# Shaping a minibinder against an ImpD family protein

A phenylalanine on a strand is the only aromatic residue at this site on an ImpD family protein from Pseudomonadota. Around it lie a helix and several loops, faced by a 64-residue minibinder with three helices. Every structure and outcome here comes from computation, with nothing measured.

Target sequence: MAIDMYLKVEGVTGESKDSNHTGWIDINSFSWGASQPGNMSVGGGGGAGKVNFNDLSVNAKIDKAVTAILKNCASGKHLAKVEVSVAKAGGTQVEYTRITLEDVLVTSVQFVGSEHDDTLGVTYAFQASKVKQQYWEQSASGGKGAETSAGWDIKGNKEA

Starting binder: HPPSLRERLIDLLKELLEEFETDEEIFGGQDYEDESEEEKERRRRARQKLWVRQVREEIEELEQ

Co-folded model of the target and the binder:
């Protein structure tokens, strides 16, 4: 099963030619996650510390978006929204997960590669005030089915 | 010959470098309200210098 992944950075135009993601950025992989420190030996019923989210890290193909994203990193200005879309490839492309970050800082732009030009890429890292993750089941007809979603206000440390 | 991916990246970074060298206002997002205008300008110039150096170094590394 082939998977297609795309990054959209609001205000930034990439080079993706995919008909559903025109002008997005083609990405090879992403890494994102959350953790909560747990310490049952601390009084008060254990467990709940502040939820920590790792920065969203994406490995992207080099395209014209790189300068705009690096400029945003250098300026320190917050972007309104950054999105990752993950879809199943096939006869009809079907999105099955989407991660949306709001009030976003570009925290890192790292160039990666080897002596061979065909391995040259870039890693972008993003930190946000709010995050939302959506998942869609595949329907019996092959399209989007039932949605499950969760959101978190990271700055406020509360469900959004 | 069509440019390689490395050559494309170098060209893009050189274009960005020119913007960083000529537009100090890019670096104004770090200004603080209680600073004098001289302090704001000094901070912007310091950040500009740092980022210009970093982009130049990256271009040089890619050209090797």
């Amino acid at each position: 099963m082939a998977i297609d992944m795309y990054l959209k950075v609001e205000g930034v135009t990439g080079e993706s030619k995919d008909s559903n993601h025109t002008g997005w950025i083609d990405i090879n992989s992403f890494s994102w996650g959350a953790s909560q420190p747990g310490n049952m030996s601390v009084g008060g019923g254990g467990g709940a510390g502040k939820v920590n989210f790792n920065d969203l890290s994406v490995n992207a193909k080099i395209d014209k978006a790189v300068t705009a994203i690096l400029k945003n990193c250098a300026s320190g200005k917050h972007l309104a929204k950054v999105e990752v879309s993950v879809a199943k490839a096939g006869g009809t492309q079907v999105e099955y997960t989407r991660i949306t970050l709001e009030d976003v800082l570009v925290t890192s732009v790292q160039f990666v590669g080897s002596e061979h030009d065909d391995t040259l890429g870039v890693t972008y890292a993003f930190q946000a005030s709010k995050v939302k993750q959506q998942y869609w089941e595949q329907s019996a007809s092959g399209g989007k089915g039932a949605e499950t979603s969760a959101g978190w206000d990271i700055k406020g440390n509360k469900e959004a | 010959h069509p440019p390689s991916l490395r050559e494309r990246l170098i060209d893009l970074l050189k274009e960005l470098l020119e913007e960083f060298e000529t537009d100090e206002e890019i670096f104004g997002g770090q200004d603080y309200e209680d600073e004098s205008e001289e302090e704001k300008e000094r901070r912007r110039r310091a950040r500009q210098k740092l980022w210009v150096r970093q982009v130049r170094e990256e271009i040089e590394e890619l050209e090797q």

At the start, binder helix 1 runs from the target's I62 and L120, past the phenylalanine, F111, to K71 and A74 on the target helix. Helices 2 and 3 add further contacts. All mutations are in the binder, and each variant is made from and compared with the best so far, called the working design.

## The start of helix 1

Is L5V worth pursuing for binding? Yes, it is predicted to bind better. Valine rests against the target's I62 and L120, just as leucine does. The shorter hydrophobic side chain may fit more comfortably, though the contacts alone do not explain the gain. L5V enters the working design.

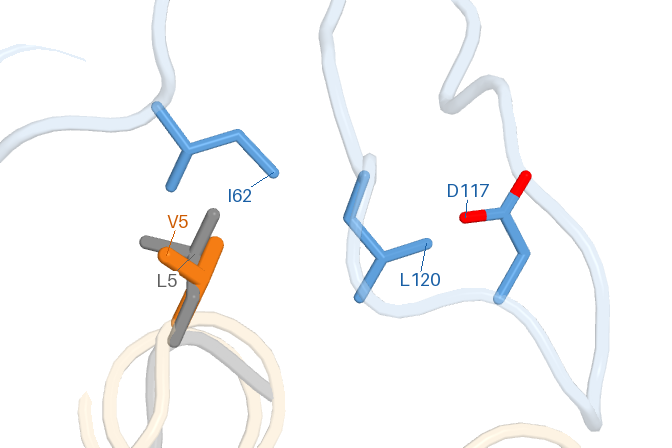
L5V is shown with the old side chain in gray, the new one in orange, and target I62, D117 and L120 in blue. Throughout, dashed lines are the polar contacts of just the one model drawn; the description keeps to bonds found in a majority of the models.

Where does R6Y land relative to the working design? Far below it in predicted binding. The binder's R6 hydrogen-bonds to the backbone of target S114 and E115 and lies against L120, whereas the tyrosine variant cannot be placed reliably on the target. A rigid, neutral ring may suit this loop less than a flexible, positive side chain.

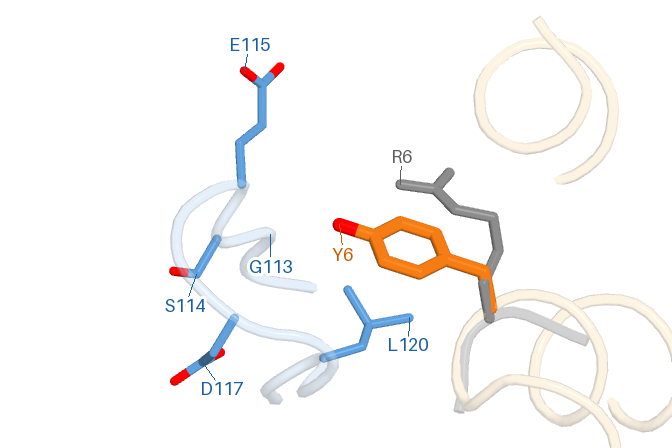
R6Y beside target S114, E115 and L120.

## Helix 2 and the following loop

Would I26W/G29A/Q30T be expected to raise or lower binding? Lower it, most likely by a lot. On helix 2, W26 keeps isoleucine's contact with target K71. In the loop, A29 settles against target K77, which glycine only grazes, while T30 loses glutamine's contact with target G76. The bulky tryptophan may fit poorly, but no single mutation can be blamed.

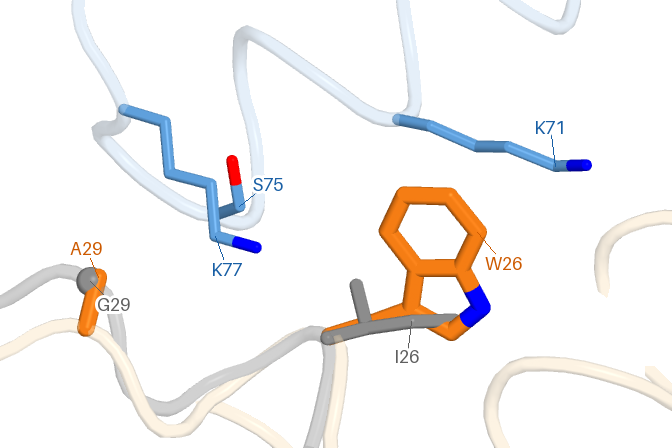
G29A and I26W with target K71, S75 and K77.

Is there any binding benefit from S4K/I26Q/Q64Y? None: it is a large predicted liability. Where the binder's I26 leans on target K71, glutamine only brushes K71 and S75. Binder position 4 has no lasting contact either way, and position 64 loses a faint one with target E115. Losing nonpolar contact with the lysine's carbon chain is a plausible cause, though it is not isolated.

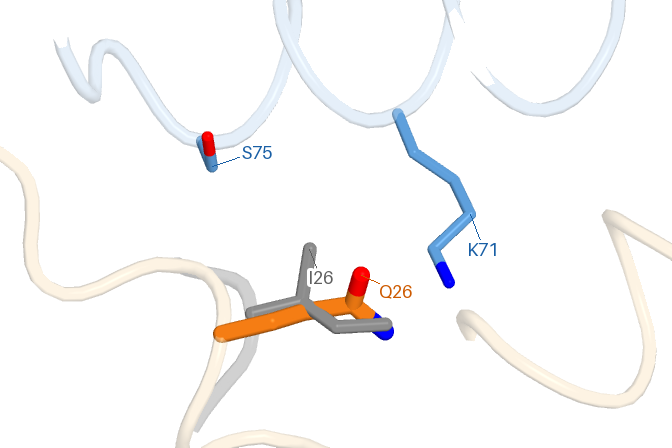
I26Q near target K71 and S75.

Does D31E reduce binding? No, predicted binding holds. Neither acidic side chain engages the target steadily from this loop position, so the added length seems to matter little. The working design keeps D31.

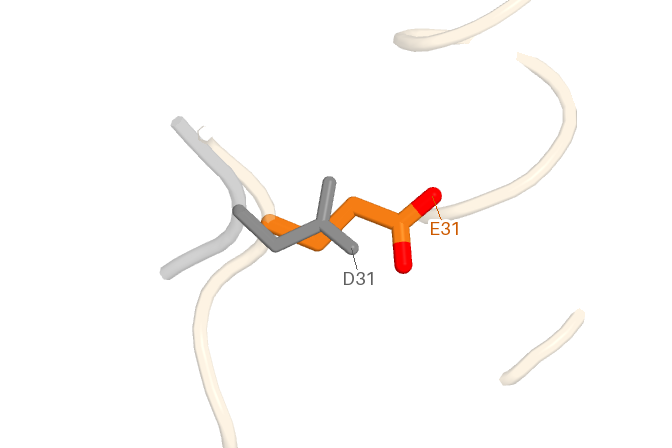
D31E, with no target residue close enough to draw.

## The faces of helices 1 and 3

Is L16Y worth pursuing? No, it is predicted to bind far worse. On helix 1, L16 nestles against target T67, L70 and K71, and with tyrosine there is no dependable model of the complex. The space between the two helices may be too tight for a large ring.

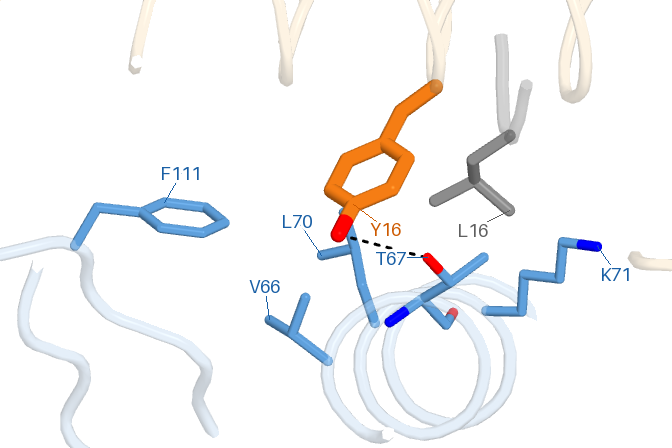
L16Y among target V66, T67, L70, K71 and F111.

Where does L16S/W51H/E58Y land against the working design? Far below it, by prediction. The mutations alter three contacts at once: binder L16 with the target helix, W51 on helix 3 with target L70, C73 and A74, and E58 with target F111. No clear bound arrangement emerges. Serine and histidine offer less nonpolar surface, which may hurt, but the effects cannot be separated.

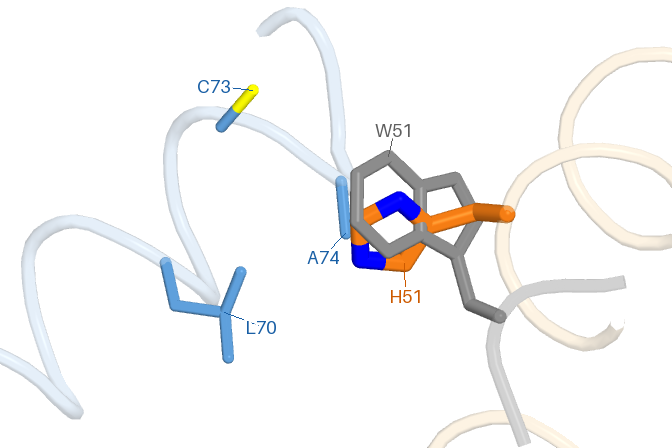
W51H beside target L70, C73 and A74.

Should L62Q raise or lower binding? Neither; it is expected to stay about the same. Near the end of helix 3, leucine has no steady partner and glutamine just reaches target L120. Elsewhere, binder L12 loses contact with target T67. These shifts appear minor, and L62 stays.

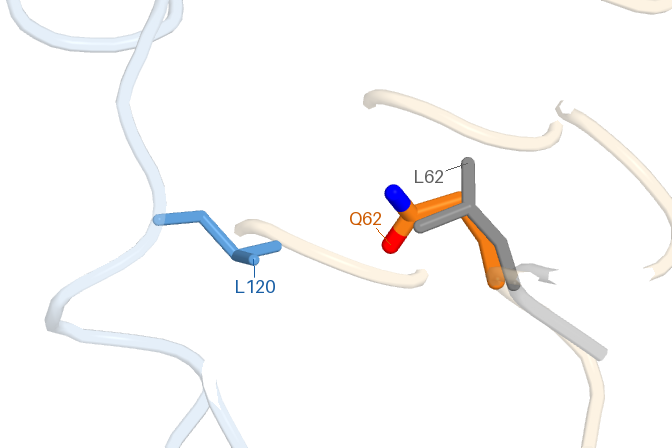
L62Q near target L120.

Does L12R/E35M/E58V bring any benefit? None, and the predicted cost is large. In the working design, L12 on helix 1 sits against target K64, V66 and T67, binder E58 meets target F111, and loop residue E35 has no regular partner. The variant's placement is uncertain. Arginine beside a target lysine could be repelled, and valine may fall short of F111, but neither is tested alone.

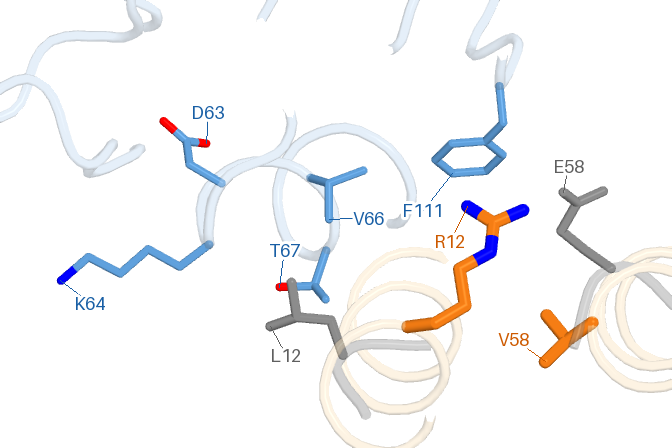
L12R and E58V laid onto the earlier design's pose, with target K64, V66, T67 and F111.

Does I26W/Q30L/W51F reduce binding? Yes, the predicted drop is steep. Beforehand, binder I26 meets target K71, Q30 meets G76, and W51 covers L70, C73 and A74. Afterward, the model is too uncertain to assign contacts. Phenylalanine may cover that patch less fully, but I26W also appears in an earlier poor variant, so the cause stays open.

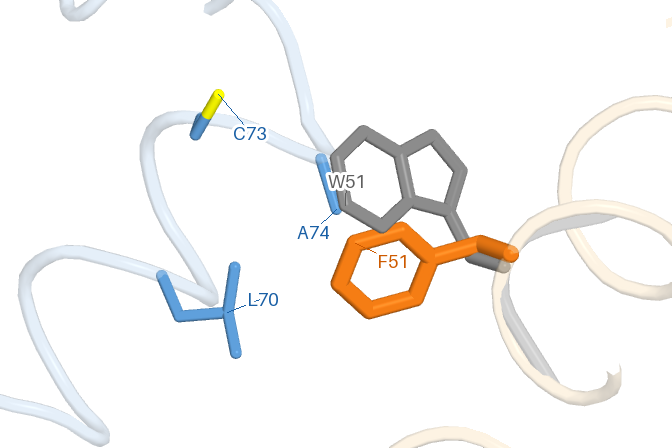
W51F overlaid on the earlier design's pose, beside target L70, C73 and A74.

Is L16P worth pursuing? Yes, its modelled binding is better. Proline keeps leucine's contacts with target T67, L70 and K71. In addition, the binder's E15 gains a salt bridge to target K71, and its I26 gains contact with target S75. Proline usually disrupts a helix, but here its compact ring or a slight bend may let neighboring residues approach. L16P joins L5V in the working design.

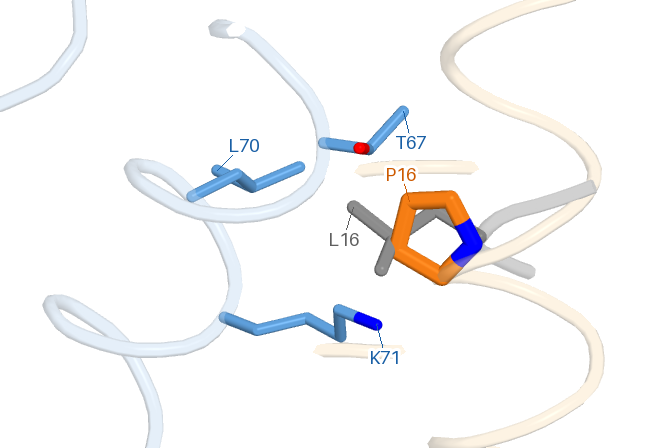
L16P with target T67, L70 and K71.

Where does S4T/G29L/Q54W land relative to the working design? Above it in predicted binding. On helix 3, Q54 has no stable contact, while tryptophan reaches both L70 and F111 of the target. In the loop, L29 lies against target K77, replacing glycine's light touch on S75. T4 gives up serine's hydrogen bond to target D117.

Binder F20 also gains contact with target L70, and Q30 gains a hydrogen bond to the backbone of target S75. Burying more nonpolar surface probably helps, though the credit belongs to the set. All three mutations are carried forward.

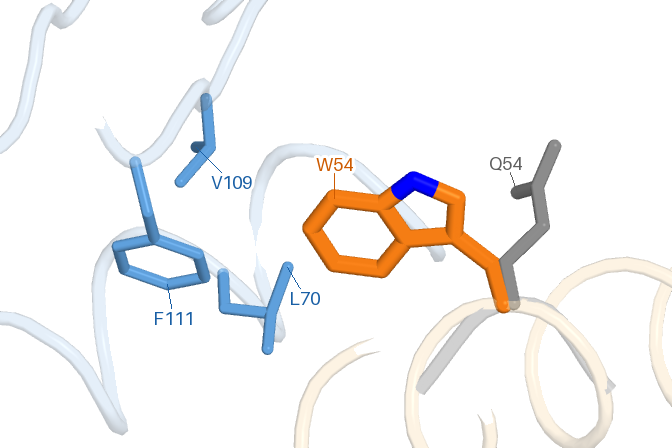
Q54W with target L70, V109 and F111.

Would V55D be expected to raise or lower binding? Lower it, most likely severely. V55 on helix 3 only skims target L70, yet the aspartate variant finds no convincing placement. So slight a contact hardly explains the loss. A charge beside the hydrophobic patch may be costly, or aspartate may unsettle the binder's helix.

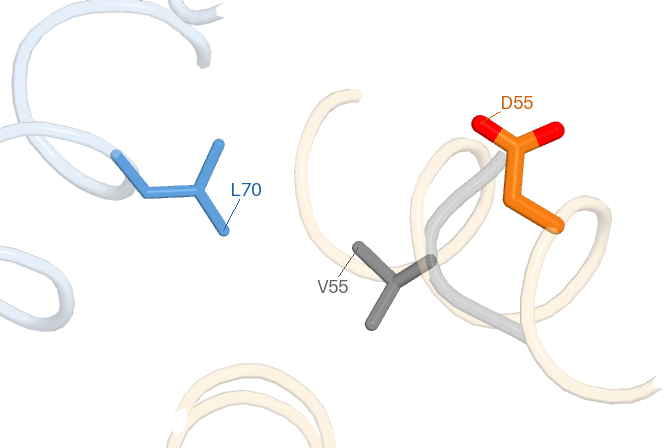
V55D laid onto the earlier design's pose, near target L70.

## Polar contacts around the hydrophobic patch

Is there any benefit from Q30I? No benefit and no harm are predicted. This loop glutamine hydrogen-bonds to the backbone of target A74 and S75 and rests on S75 and G76. Isoleucine keeps the packing without the bonds, suggesting that they add little net strength. Q30 stays.

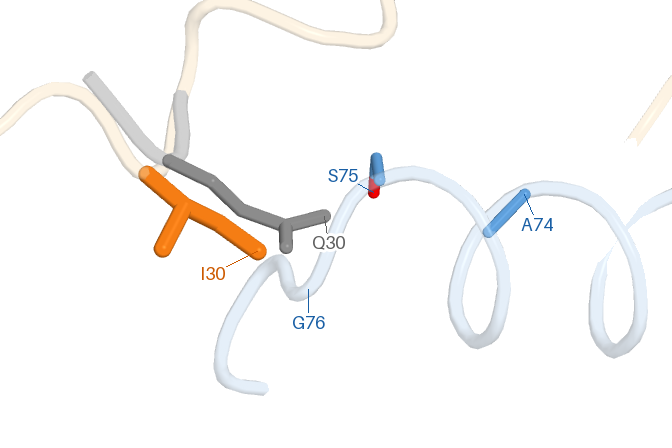
Q30I beside target A74, S75 and G76.

Does Q30T reduce binding? No, computed binding holds. Threonine loses glutamine's hydrogen bonds and scarcely reaches target S75 and G76, while binder R47 gains a hydrogen bond to the backbone of target A74, perhaps compensating. This tolerance hints that the other mutations drive the loss in I26W/G29A/Q30T, although the surrounding design now differs. The working design is unchanged.

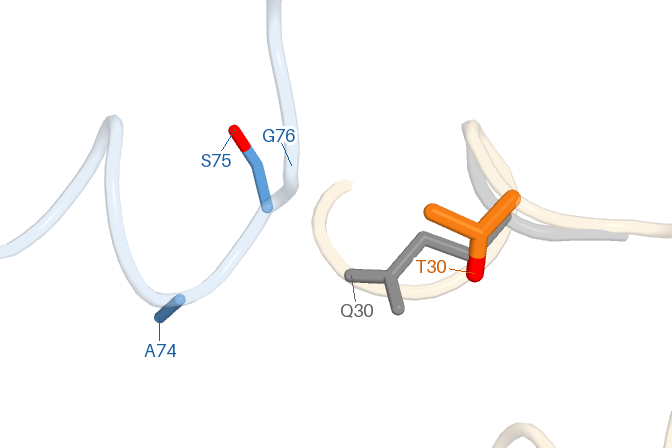
Q30T beside target A74, S75 and G76.

Is R6K worth pursuing? Not for binding, which is predicted to stay about level. By now, R6 on helix 1 only brushes target S114, E115 and L120, and lysine retains a light touch on L120. Unlike tyrosine, it preserves charge and flexibility, which may be enough. R6 stays.

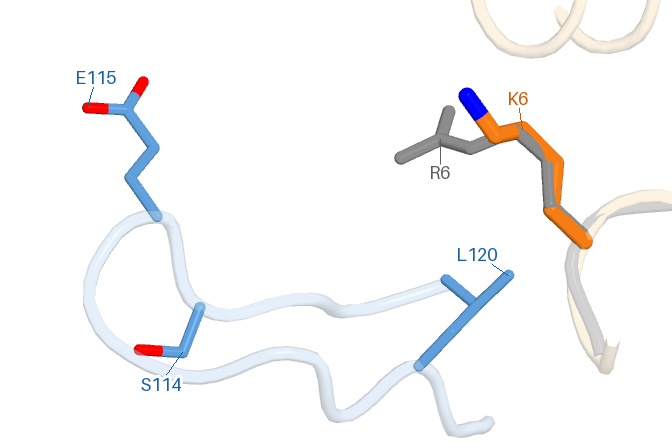
R6K near target S114, E115 and L120.

Where does E19G land against the working design? Far below it, according to the prediction. On helix 1, E19 lies against target K71 and forms a salt bridge with it, while the glycine variant has no trustworthy bound model. Glycine removes the charged side chain and tends to loosen helices, and either effect could contribute.

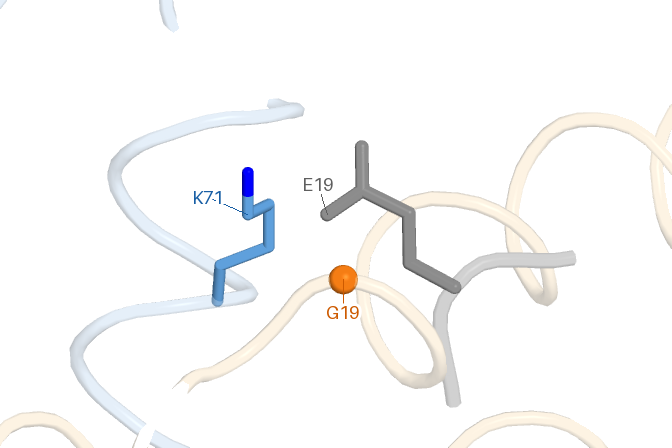
E19G overlaid on the earlier design's pose, with target K71.

## The whole interface

The best design carries S4T/L5V/L16P/G29L/Q54W and is predicted to bind far better than the starting binder, with a confidently modelled interface.

Final binder: HPPTVRERLIDLLKEPLEEFETDEEIFGLQDYEDESEEEKERRRRARQKLWVRWVREEIEELEQ

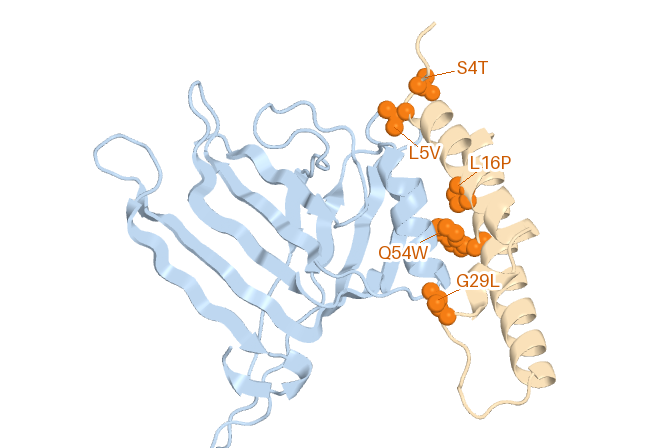
The final complex, with the target in pale blue, the binder in pale orange, and side chains that differ from the start as orange spheres.

What does this target want from a binder? The predictions favor a continuous nonpolar face. On helix 1, V5, L9 and L13 cover the target's I62, L120 and F111, while L12, a compact P16 and F20 follow the target helix. On helix 3, the large rings of W51 and W54 share target L70, and W54 joins E58 against F111. Binder I26 and L29 extend the face to target S75 and K77. Apart from positions 5 and 16, support for these choices comes from contacts or combined mutations.

The predictions also favor an acidic residue at binder position 19, opposite target K71. Binder R8 forms another salt bridge, with target E15, though its value is untested. Position 6 accepts arginine or lysine, and positions 30, 31 and 62 tolerate the single mutations tried. The predictions argue against tyrosine at 6 or 16, aspartate at 55 and glycine at 19, and, less directly, against replacing L12, I26, W51 or E58.